The target is a helix-turn-helix domain protein from the marine bacterium Marivirga tractuosa, and the sequence shown may be only one domain of it. Proteins with this fold commonly bind DNA. The binder is a nanobody, a single antibody domain that grips mainly with three loops, CDR1, CDR2 and CDR3. Everything here, structures and outcomes alike, is computed; nothing has been measured in an assay.

Target sequence: MLGQFYLSIVEELLKEYFADVLKEVRLEKGLTQQKLCDLANMERVVLSRIERKISFPSIPTLFRLCVVLGIKPSEIVKKVESRQNKA

Starting binder sequence: QVQLQESGGGLVMTGGSLRLSCAVSGRTSSIIIMAWFRQAPGKEREFVSGMMWSKDLTYSADSVKDRFTISRDKTKNTVYLQMNSLKPEDTAVYYCAADVILLSRGGLSPEGFDYWGQGTQVTVSS

Predicted structure:
Amino acid sequence: MLGQFYLSIVEELLKEYFADVLKEVRLEKGLTQQKLCDLANMERVVLSRIERKISFPSIPTLFRLCVVLGIKPSEIVKKVESRQNKA
Amino acid sequence: QVQLQESGGGLVMTGGSLRLSCAVSGRTSSIIIMAWFRQAPGKEREFVSGMMWSKDLTYSADSVKDRFTISRDKTKNTVYLQMNSLKPEDTAVYYCAADVILLSRGGLSPEGFDYWGQGTQVTVSS
């Protein structure tokens, strides 16, 4: 179905954009994956899958990461939207 | 900005095959979706087949899904439409289109695509 095709594209791009944005913010803060996960009290494999574009974070996971990264979840979403050229 | 140039149209007999090409240039990194549309005389422009630019995720309209295949050469900025088992009702001008805006107001309708080629005529005779 045509609508299912469009939604599949949205999902694939969200995985890509969230991965790229979260990695950029993490690196700007000078954190390794392991260090970020230690501070966020989460398993490294969870963050690794997100940054490898295999999955994207649940809302609770996003908030947990943002607390450690010192950035509002709304700013992460804003950065993701900006990658779509029409934020 | 993105520029699109179609080629490969022509006259073909019923049951024949054609491969359309769309050369893509400009800011190709901004492209999200590439699609083929067609417009027969007196009809509205209709979606034929589309694909995600960055991944092998494709879709073709039900009327053509068993006969037409969209693809991309990853080493070139070229999108193809392989058209097999052509029928007279496939006669139309075929357009290549690019969407650079996710969640555009038009979705996969013509209004949702930002860039268009000039079109190439495909005529299928009996």
């Amino acid at each position: 179905m045509l609508g299912q095709f469009y939604l599949s594209i949205v999902e694939e791009l969200l995985k890509e954009y969230f991965a790229d944005v979260l990695k950029e913010v993490r690196l700007e803060k000078g954190l390794t994956q392991q260090k970020l996960c230690d501070l966020a009290n989460m398993e490294r494999v969870v963050l690794s899958r997100i940054e490898r574009k295999i999955s994207f974070p649940s809302i609770p996971t996003l908030f947990r990461l943002c607390v450690v990264l010192g950035i509002k979840p709304s700013e992460i979403v804003k950065k993701v939207e900006s990658r779509q050229n029409k934020a | 900005q993105v520029q699109l140039q179609e080629s490969g149209g022509g006259l073909v007999m019923t049951g024949g095959s054609l491969r359309l090409s769309c050369a893509v240039s400009g800011r190709t990194s901004s492209i999200i979706i590439m699609a083929w549309f067609r417009q027969a005389p007196g009809k509205e422009r209709e979606f034929v087949s589309g694909m995600m630019w960055s991944k092998d995720l494709t879709y073709s309209a039900d009327s053509v899904k068993d006969r037409f295949t969209i693809s991309r050469d990853k080493t070139k900025n070229t999108v193809y439409l392989q058209m097999n088992s052509l029928k007279p009702e496939d006669t139309a001008v075929y357009y290549c289109a690019a969407d650079v805006i996710l969640l555009s107001r038009g979705g996969l309708s013509p209004e949702g695509f930002d860039y268009w080629g000039q079109g190439t005529q495909v005529t299928v005779s009996s």

Numbering simply runs along each chain, not by an antibody scheme. The modelled site is one face of the target's first helix, where L2, F5, Y6, I9, V10 and L13 form a greasy strip, acidic E12 sits among them, and Q84 comes in from the tail. The starting binder covers the strip with I32 and I33 from CDR1, M52, L57 and Y59 from CDR2, and L102 and L108 from CDR3. It is the first current lead, and each round tests swaps on whichever design leads at that point.

## Round 1: Y59F/S104I

In CDR2, the binder's Y59 packs on target M1, L2 and F5 and hydrogen-bonds to the backbone of L2. In CDR3, S104 offers its own backbone to target Y6. Y59F removes a hydroxyl; S104I trades a small polar side chain for a greasy one. Y59F/S104I: keep or toss, binding-wise?

Toss; binding is predicted to worsen, and the lead stays as it was. The model settles on no reliable placement for either new residue, so the contacts can't explain the drop. Losing the hydroxyl's bond to L2 may contribute, but the two swaps came together and neither can be blamed alone.

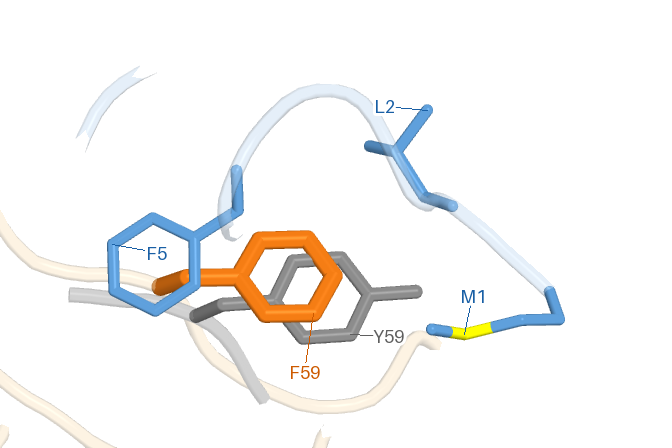
Close-up of Y59F near target residues M1, L2 and F5, with the old side chain in gray, the new one in orange and the target in blue. The close-ups each come from a single predicted structure, whose polar contacts are dashed; the text goes by what most predictions agree on, which may be fewer bonds.

## Round 2: S104E

Here S104, whose backbone bonds to target Y6, becomes a longer, negatively charged glutamate, with no other change. Is S104E harmful or helpful to the complex with the target?

Neither; the prediction is roughly neutral, and the swap is not carried forward. E104 only grazes target N85, and the backbone bond to Y6 disappears, while the neighboring L102 now packs on Y6. One contact gained for one lost may be why little changes.

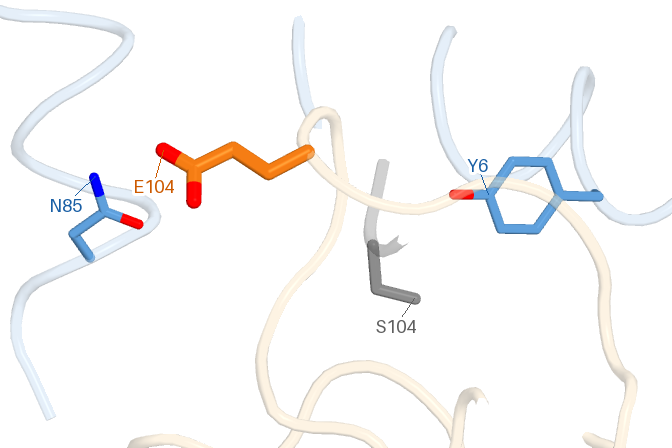
Close-up of S104E near target residues Y6 and N85.

## Round 3: M52K/Y59F

M52, in CDR2, rests on target I9, E12 and L13. M52K puts a positive charge on that spot, and Y59F again removes the hydroxyl that bonds to L2's backbone. Is M52K/Y59F tolerated without loss of affinity?

No, affinity is predicted to be lost, and the lead is unchanged. Neither new side chain gets a trustworthy position. A charged lysine is probably a poor match for greasy I9 and L13, even with acidic E12 nearby, though the pairing leaves each swap's share unknown.

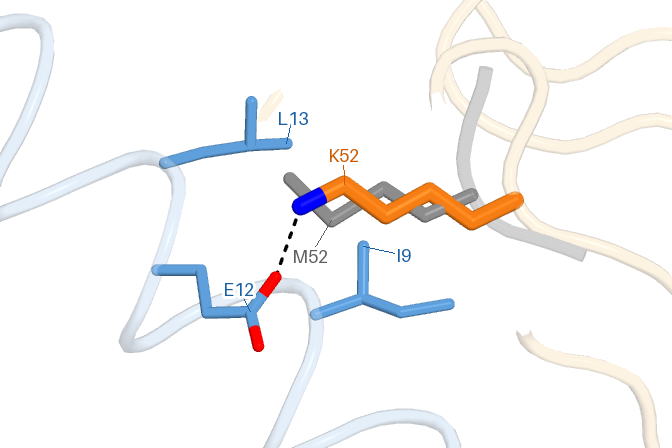
Close-up of M52K near target residues I9, E12 and L13.

## Round 4: S54R/L102W

S54, in CDR2, just brushes target E16. L102, in CDR3, packs on V10, L13 and Q84. The swaps put a long positive side chain at the first position and a large aromatic one at the second. When comparing with the current lead, has the S54R/L102W version improved binding to the target?

Yes, binding is predicted to improve, and both swaps carry forward. R54 forms a salt bridge with E16 and a hydrogen bond to N85. W102 keeps V10 and L13, adds L14, Y17, V80 and E81, and hydrogen-bonds to the backbone of E81 and R83. Opposite charges and a broad greasy surface plausibly suit this edge of the site, but the round doesn't show which swap matters more.

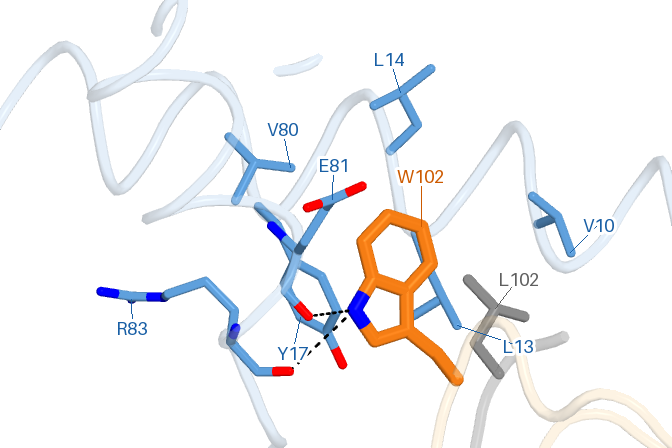
Close-up of L102W near target residues V10, L13, L14, Y17, V80, E81 and R83.

## Round 5: D99K

D99 opens CDR3 and makes no steady contact with the target. D99K reverses its charge and lengthens it. D99K: keep or toss, binding-wise?

Keep; binding is predicted to improve, and this time a single swap earns the credit. K99 now packs on target Y6, probably because its longer chain can reach that ring. A few contacts elsewhere go, including W102's bond to the backbone of R83, yet the balance still favors lysine.

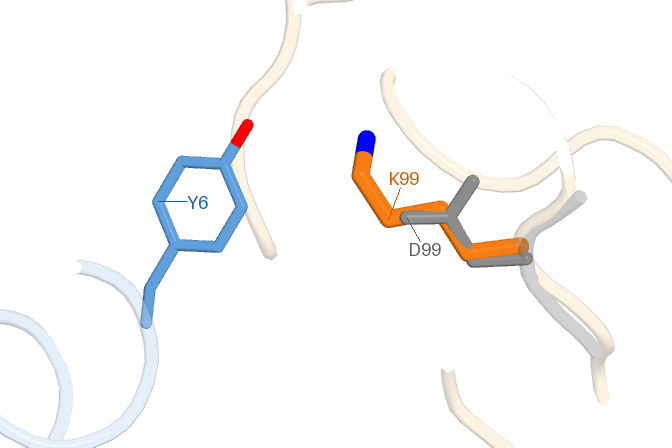
Close-up of D99K near target residue Y6.

## Round 6: I33V/W102L

I33, in CDR1, packs on target I9, and I33V trims it slightly. W102L takes the tryptophan, which spans V10, L13, L14, Y17, V80 and E81, back to leucine. Is I33V/W102L harmful or helpful to the complex with the target?

Harmful, by prediction, so the lead keeps I33 and W102. V33 still packs on I9, but L102 holds only V10 and L13, along with its backbone bond to Y6. The smaller side chain covers less of the target, a likely reason for the decline, though the swaps were not tested apart.

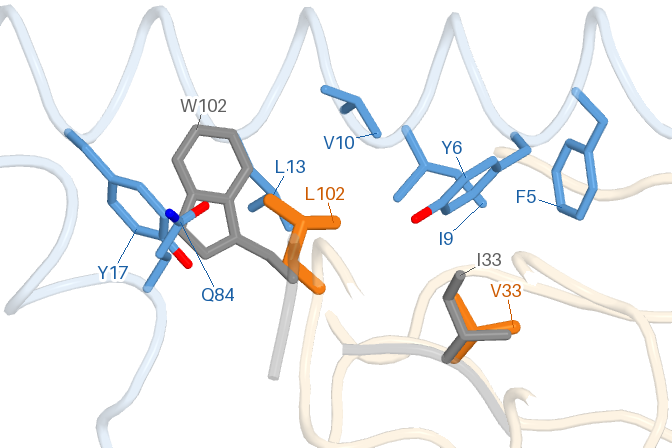
Close-up of W102L and I33V near target residues F5, Y6, I9, V10, L13, Y17 and Q84.

## Round 7: S104I/L108F

S104 now only grazes target Y6. L108, near the end of CDR3, packs on L2, F5 and Y6. S104I makes the first greasy; L108F gives the second an aromatic ring. Is S104I/L108F tolerated without loss of affinity?

No, a large loss of affinity is predicted, and neither swap is kept. F108 touches the same three target residues as before and I104 still only grazes Y6, while K99 loses its packing on Y6. That one loss hardly accounts for so large a drop, so the cause stays open.

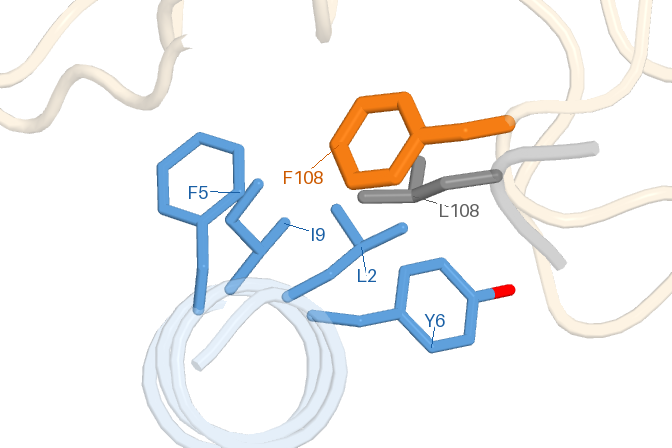
Close-up of L108F near target residues L2, F5, Y6 and I9.

## Round 8: S29D/W102L

S29, in CDR1, packs on target A87, at the very end of the tail. S29D makes it acidic, and W102L again shrinks the large CDR3 side chain. When comparing with the current lead, has the S29D/W102L version improved binding to the target?

No, binding is predicted to decline, and the lead stands. D29 has no steady contact, and L102 again gives up L14, Y17, V80 and E81. Lost greasy coverage is the likelier reason, but S29D may share the blame.

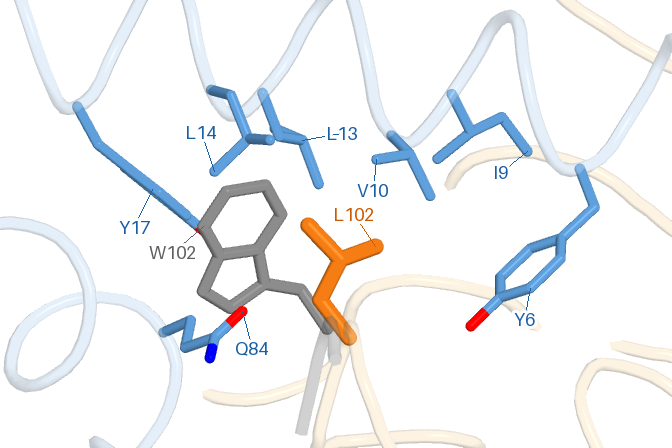
Close-up of W102L near target residues Y6, I9, V10, L13, L14, Y17 and Q84.

## Round 9: I33V/L57R

I33V returns, now beside a bolder swap in CDR2. L57 packs on target F5 and I9, and L57R replaces that greasy contact with a long positive side chain. I33V/L57R: keep or toss, binding-wise?

Keep; binding is predicted to improve, and both swaps join the lead. R57 hydrogen-bonds to S8 and forms a salt bridge with E12, while V33 merely brushes I9. The new pairing of opposite charges is a reasonable explanation, though I33V's part is not isolated.

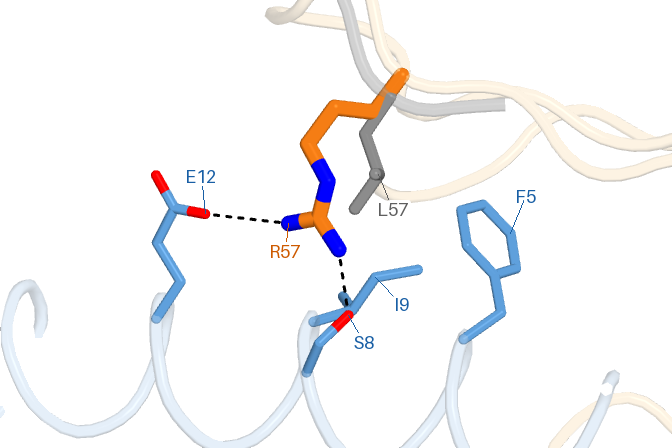
Close-up of L57R near target residues F5, S8, I9 and E12.

## Round 10: S30D/I31L

Both positions are in CDR1, by the target's tail. S30 skims Q84 and N85, and I31 bonds to N85 through its backbone. S30D adds a negative charge; I31L only reshapes a greasy side chain. Is S30D/I31L harmful or helpful to the complex with the target?

Harmful, by prediction, and the lead is unchanged. Yet D30 and L31 keep the old contacts, and R54 and W102 even gain bonds to the backbone of K86 and R83. V100's packing on Q84 is lost, but the contacts as a whole don't explain the result.

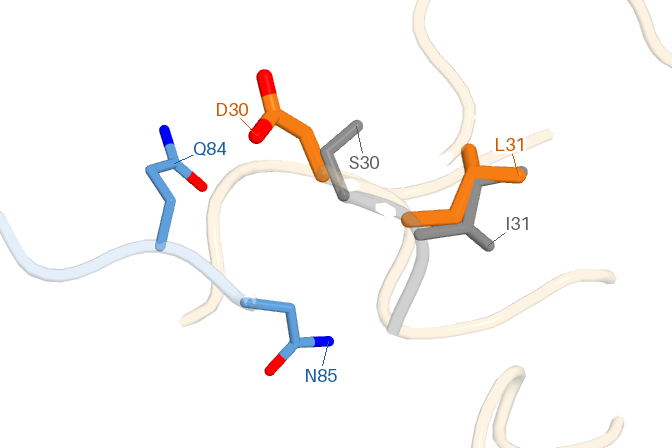
Close-up of I31L and S30D near target residues Q84 and N85.

## Round 11: I31F/G107Y

I31 still bonds to target N85 through its backbone. G107, in CDR3, has no side chain and only grazes Y6. I31F adds a ring at the first, and G107Y puts a large aromatic at the second. Is I31F/G107Y tolerated without loss of affinity?

No, a large loss of affinity is predicted, and the lead stays put. F31 keeps its backbone bond, and Y107 packs on G3, Y6 and L7, so there is new contact here. But K55 loses E12 and L103 loses V10. The added bulk may disturb its surroundings, though the swaps can't be separated.

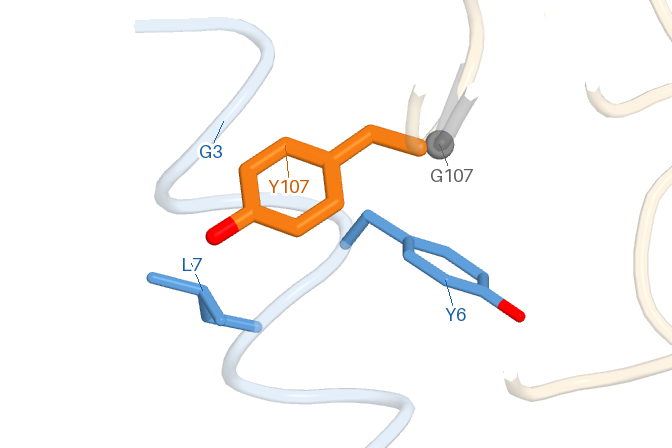
Close-up of G107Y near target residues G3, Y6 and L7.

## Round 12: I32V/W102L

I32, in CDR1, packs on target L13, and I32V shortens it a little. W102L once more replaces the tryptophan. When comparing with the current lead, has the I32V/W102L version improved binding to the target?

No, binding is predicted to decline, and neither swap is adopted. V32 only skims I9 and L13. L102 keeps V10, L13 and L14 but not Y17, V80 or E81. R54 also loses its salt bridge with E16, although K55 gains one there. Less greasy coverage from two smaller side chains fits the drop.

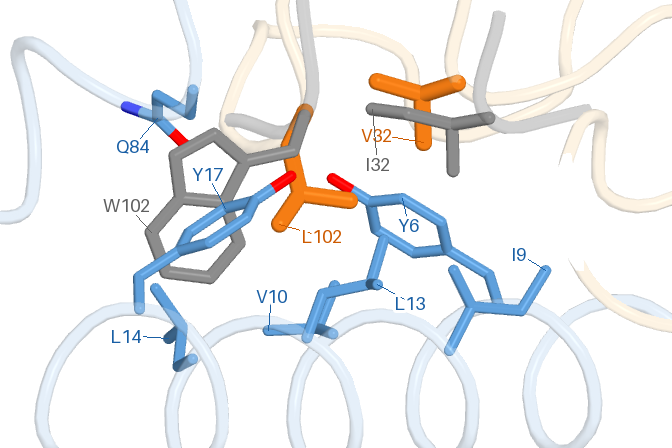
Close-up of W102L and I32V near target residues Y6, I9, V10, L13, L14, Y17 and Q84.

## Round 13: G50L/Y59F

G50, in CDR2, only grazes target F5, and G50L gives it a greasy side chain. Y59F again removes the hydroxyl that bonds to L2's backbone. G50L/Y59F: keep or toss, binding-wise?

Either. Binding is predicted to be about the same, and the lead is not replaced. F59 still packs on M1, L2 and F5 without the hydrogen bond, and L50 now packs on F5. That extra greasy contact may offset the lost bond, but the pairing doesn't prove it.

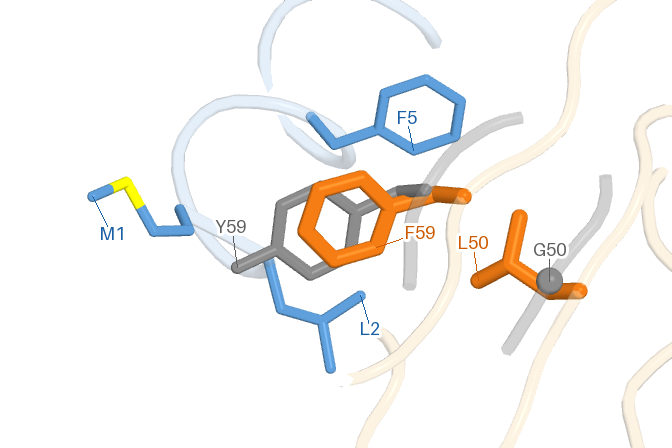
Close-up of Y59F and G50L near target residues M1, L2 and F5.

## Round 14: R105P

R105, in CDR3, has no steady contact with the target. R105P removes a positive charge and installs a rigid residue. Is R105P harmful or helpful to the complex with the target?

Neither; the prediction is roughly neutral, and R105 remains in the lead. P105 makes no steady contact either, which fits a position that takes little part in the interface.

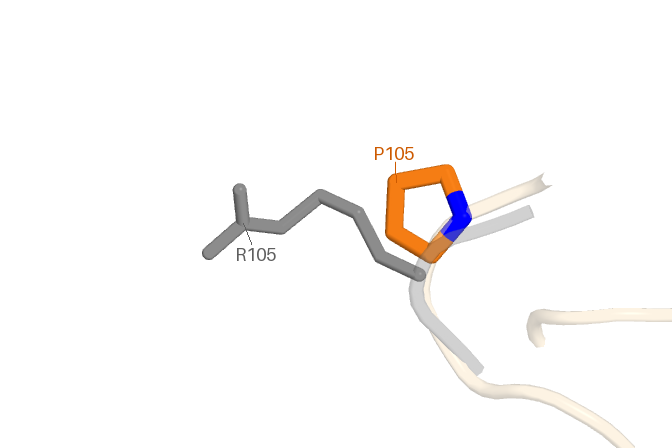
Close-up of R105P, with no target residue near enough to be drawn.

## Round 15: Y59W/W102G

Two of the lead's anchors change together. Y59 holds M1, L2 and F5, and W102 spans V10 to E81. Y59W enlarges the first; W102G strips the second of its side chain. Is Y59W/W102G tolerated without loss of affinity?

No, a large loss of affinity is predicted, and both anchors stay. The model finds no dependable placement for W59 or G102. Glycine cannot supply the greasy surface that tryptophan did, a probable factor, but Y59W may weigh in too.

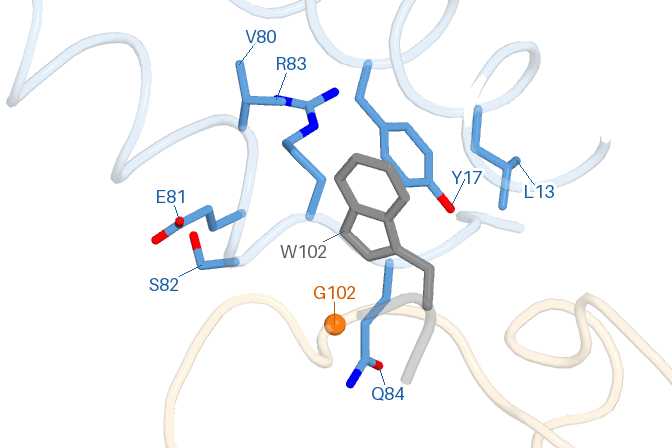
Close-up of W102G, with the variant laid onto the earlier design's pose, near target residues L13, Y17, V80, E81, S82, R83 and Q84.

## Round 16: S30L/G107M

S30 skims target Q84 and N85, and G107 grazes Y6. S30L and G107M give both positions larger, greasy side chains. When comparing with the current lead, has the S30L/G107M version improved binding to the target?

No, binding is predicted to decline, and the lead holds. L30 touches no more than S30 did. M107 gains packing on Y6, while V100 loses Q84. Extra bulk at 107 may cost more than its contact returns, but S30L could also be at fault.

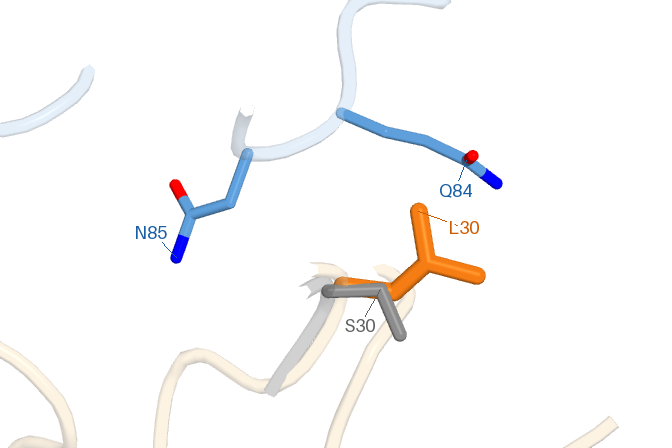
Close-up of S30L near target residues Q84 and N85.

## What this target wants from a binder

The best design overall is the lead from Round 9, carrying S54R, L102W, D99K, I33V and L57R. It is predicted to bind far better than the starting design, with moderate confidence in its modelled interface.

Final binder sequence: QVQLQESGGGLVMTGGSLRLSCAVSGRTSSIIVMAWFRQAPGKEREFVSGMMWRKDRTYSADSVKDRFTISRDKTKNTVYLQMNSLKPEDTAVYYCAAKVIWLSRGGLSPEGFDYWGQGTQVTVSS

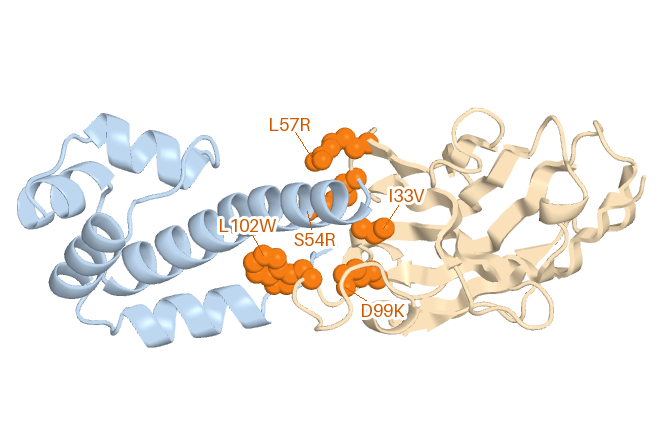
The whole final complex, with the target in pale blue, the binder in pale orange and the side chains that differ from the start as orange spheres.

The predictions favor a large aromatic at binder position 102, covering target V10, L13, L14, Y17, V80 and E81. Every swap away from W102 was predicted to hurt, though always with a partner swap. Around the greasy strip, they favor positive side chains facing acids: R54 toward E16 and R57 toward E12, both from paired rounds. Lysine at 99, against Y6, has the clearest support because it was tested alone.

Charge is not welcome everywhere. M52 sits on greasy I9, and the one round that put lysine there fared worse. Y59 is worth keeping for its packing and its bond to L2's backbone, though phenylalanine was tolerated alongside G50L. L108 covers L2, F5 and Y6, and the only round that changed it fell sharply.

The predictions advise against bulk at G107, where both larger side chains came with losses, and suggest leaving S30 and I31 alone, though partner swaps cloud all of these cases. Positions 104 and 105 seem less critical: S104E and R105P were each neutral alone, while S104I appeared only in losing pairs. The broader lesson is that new contacts don't guarantee better predicted binding; what they cost elsewhere counts too.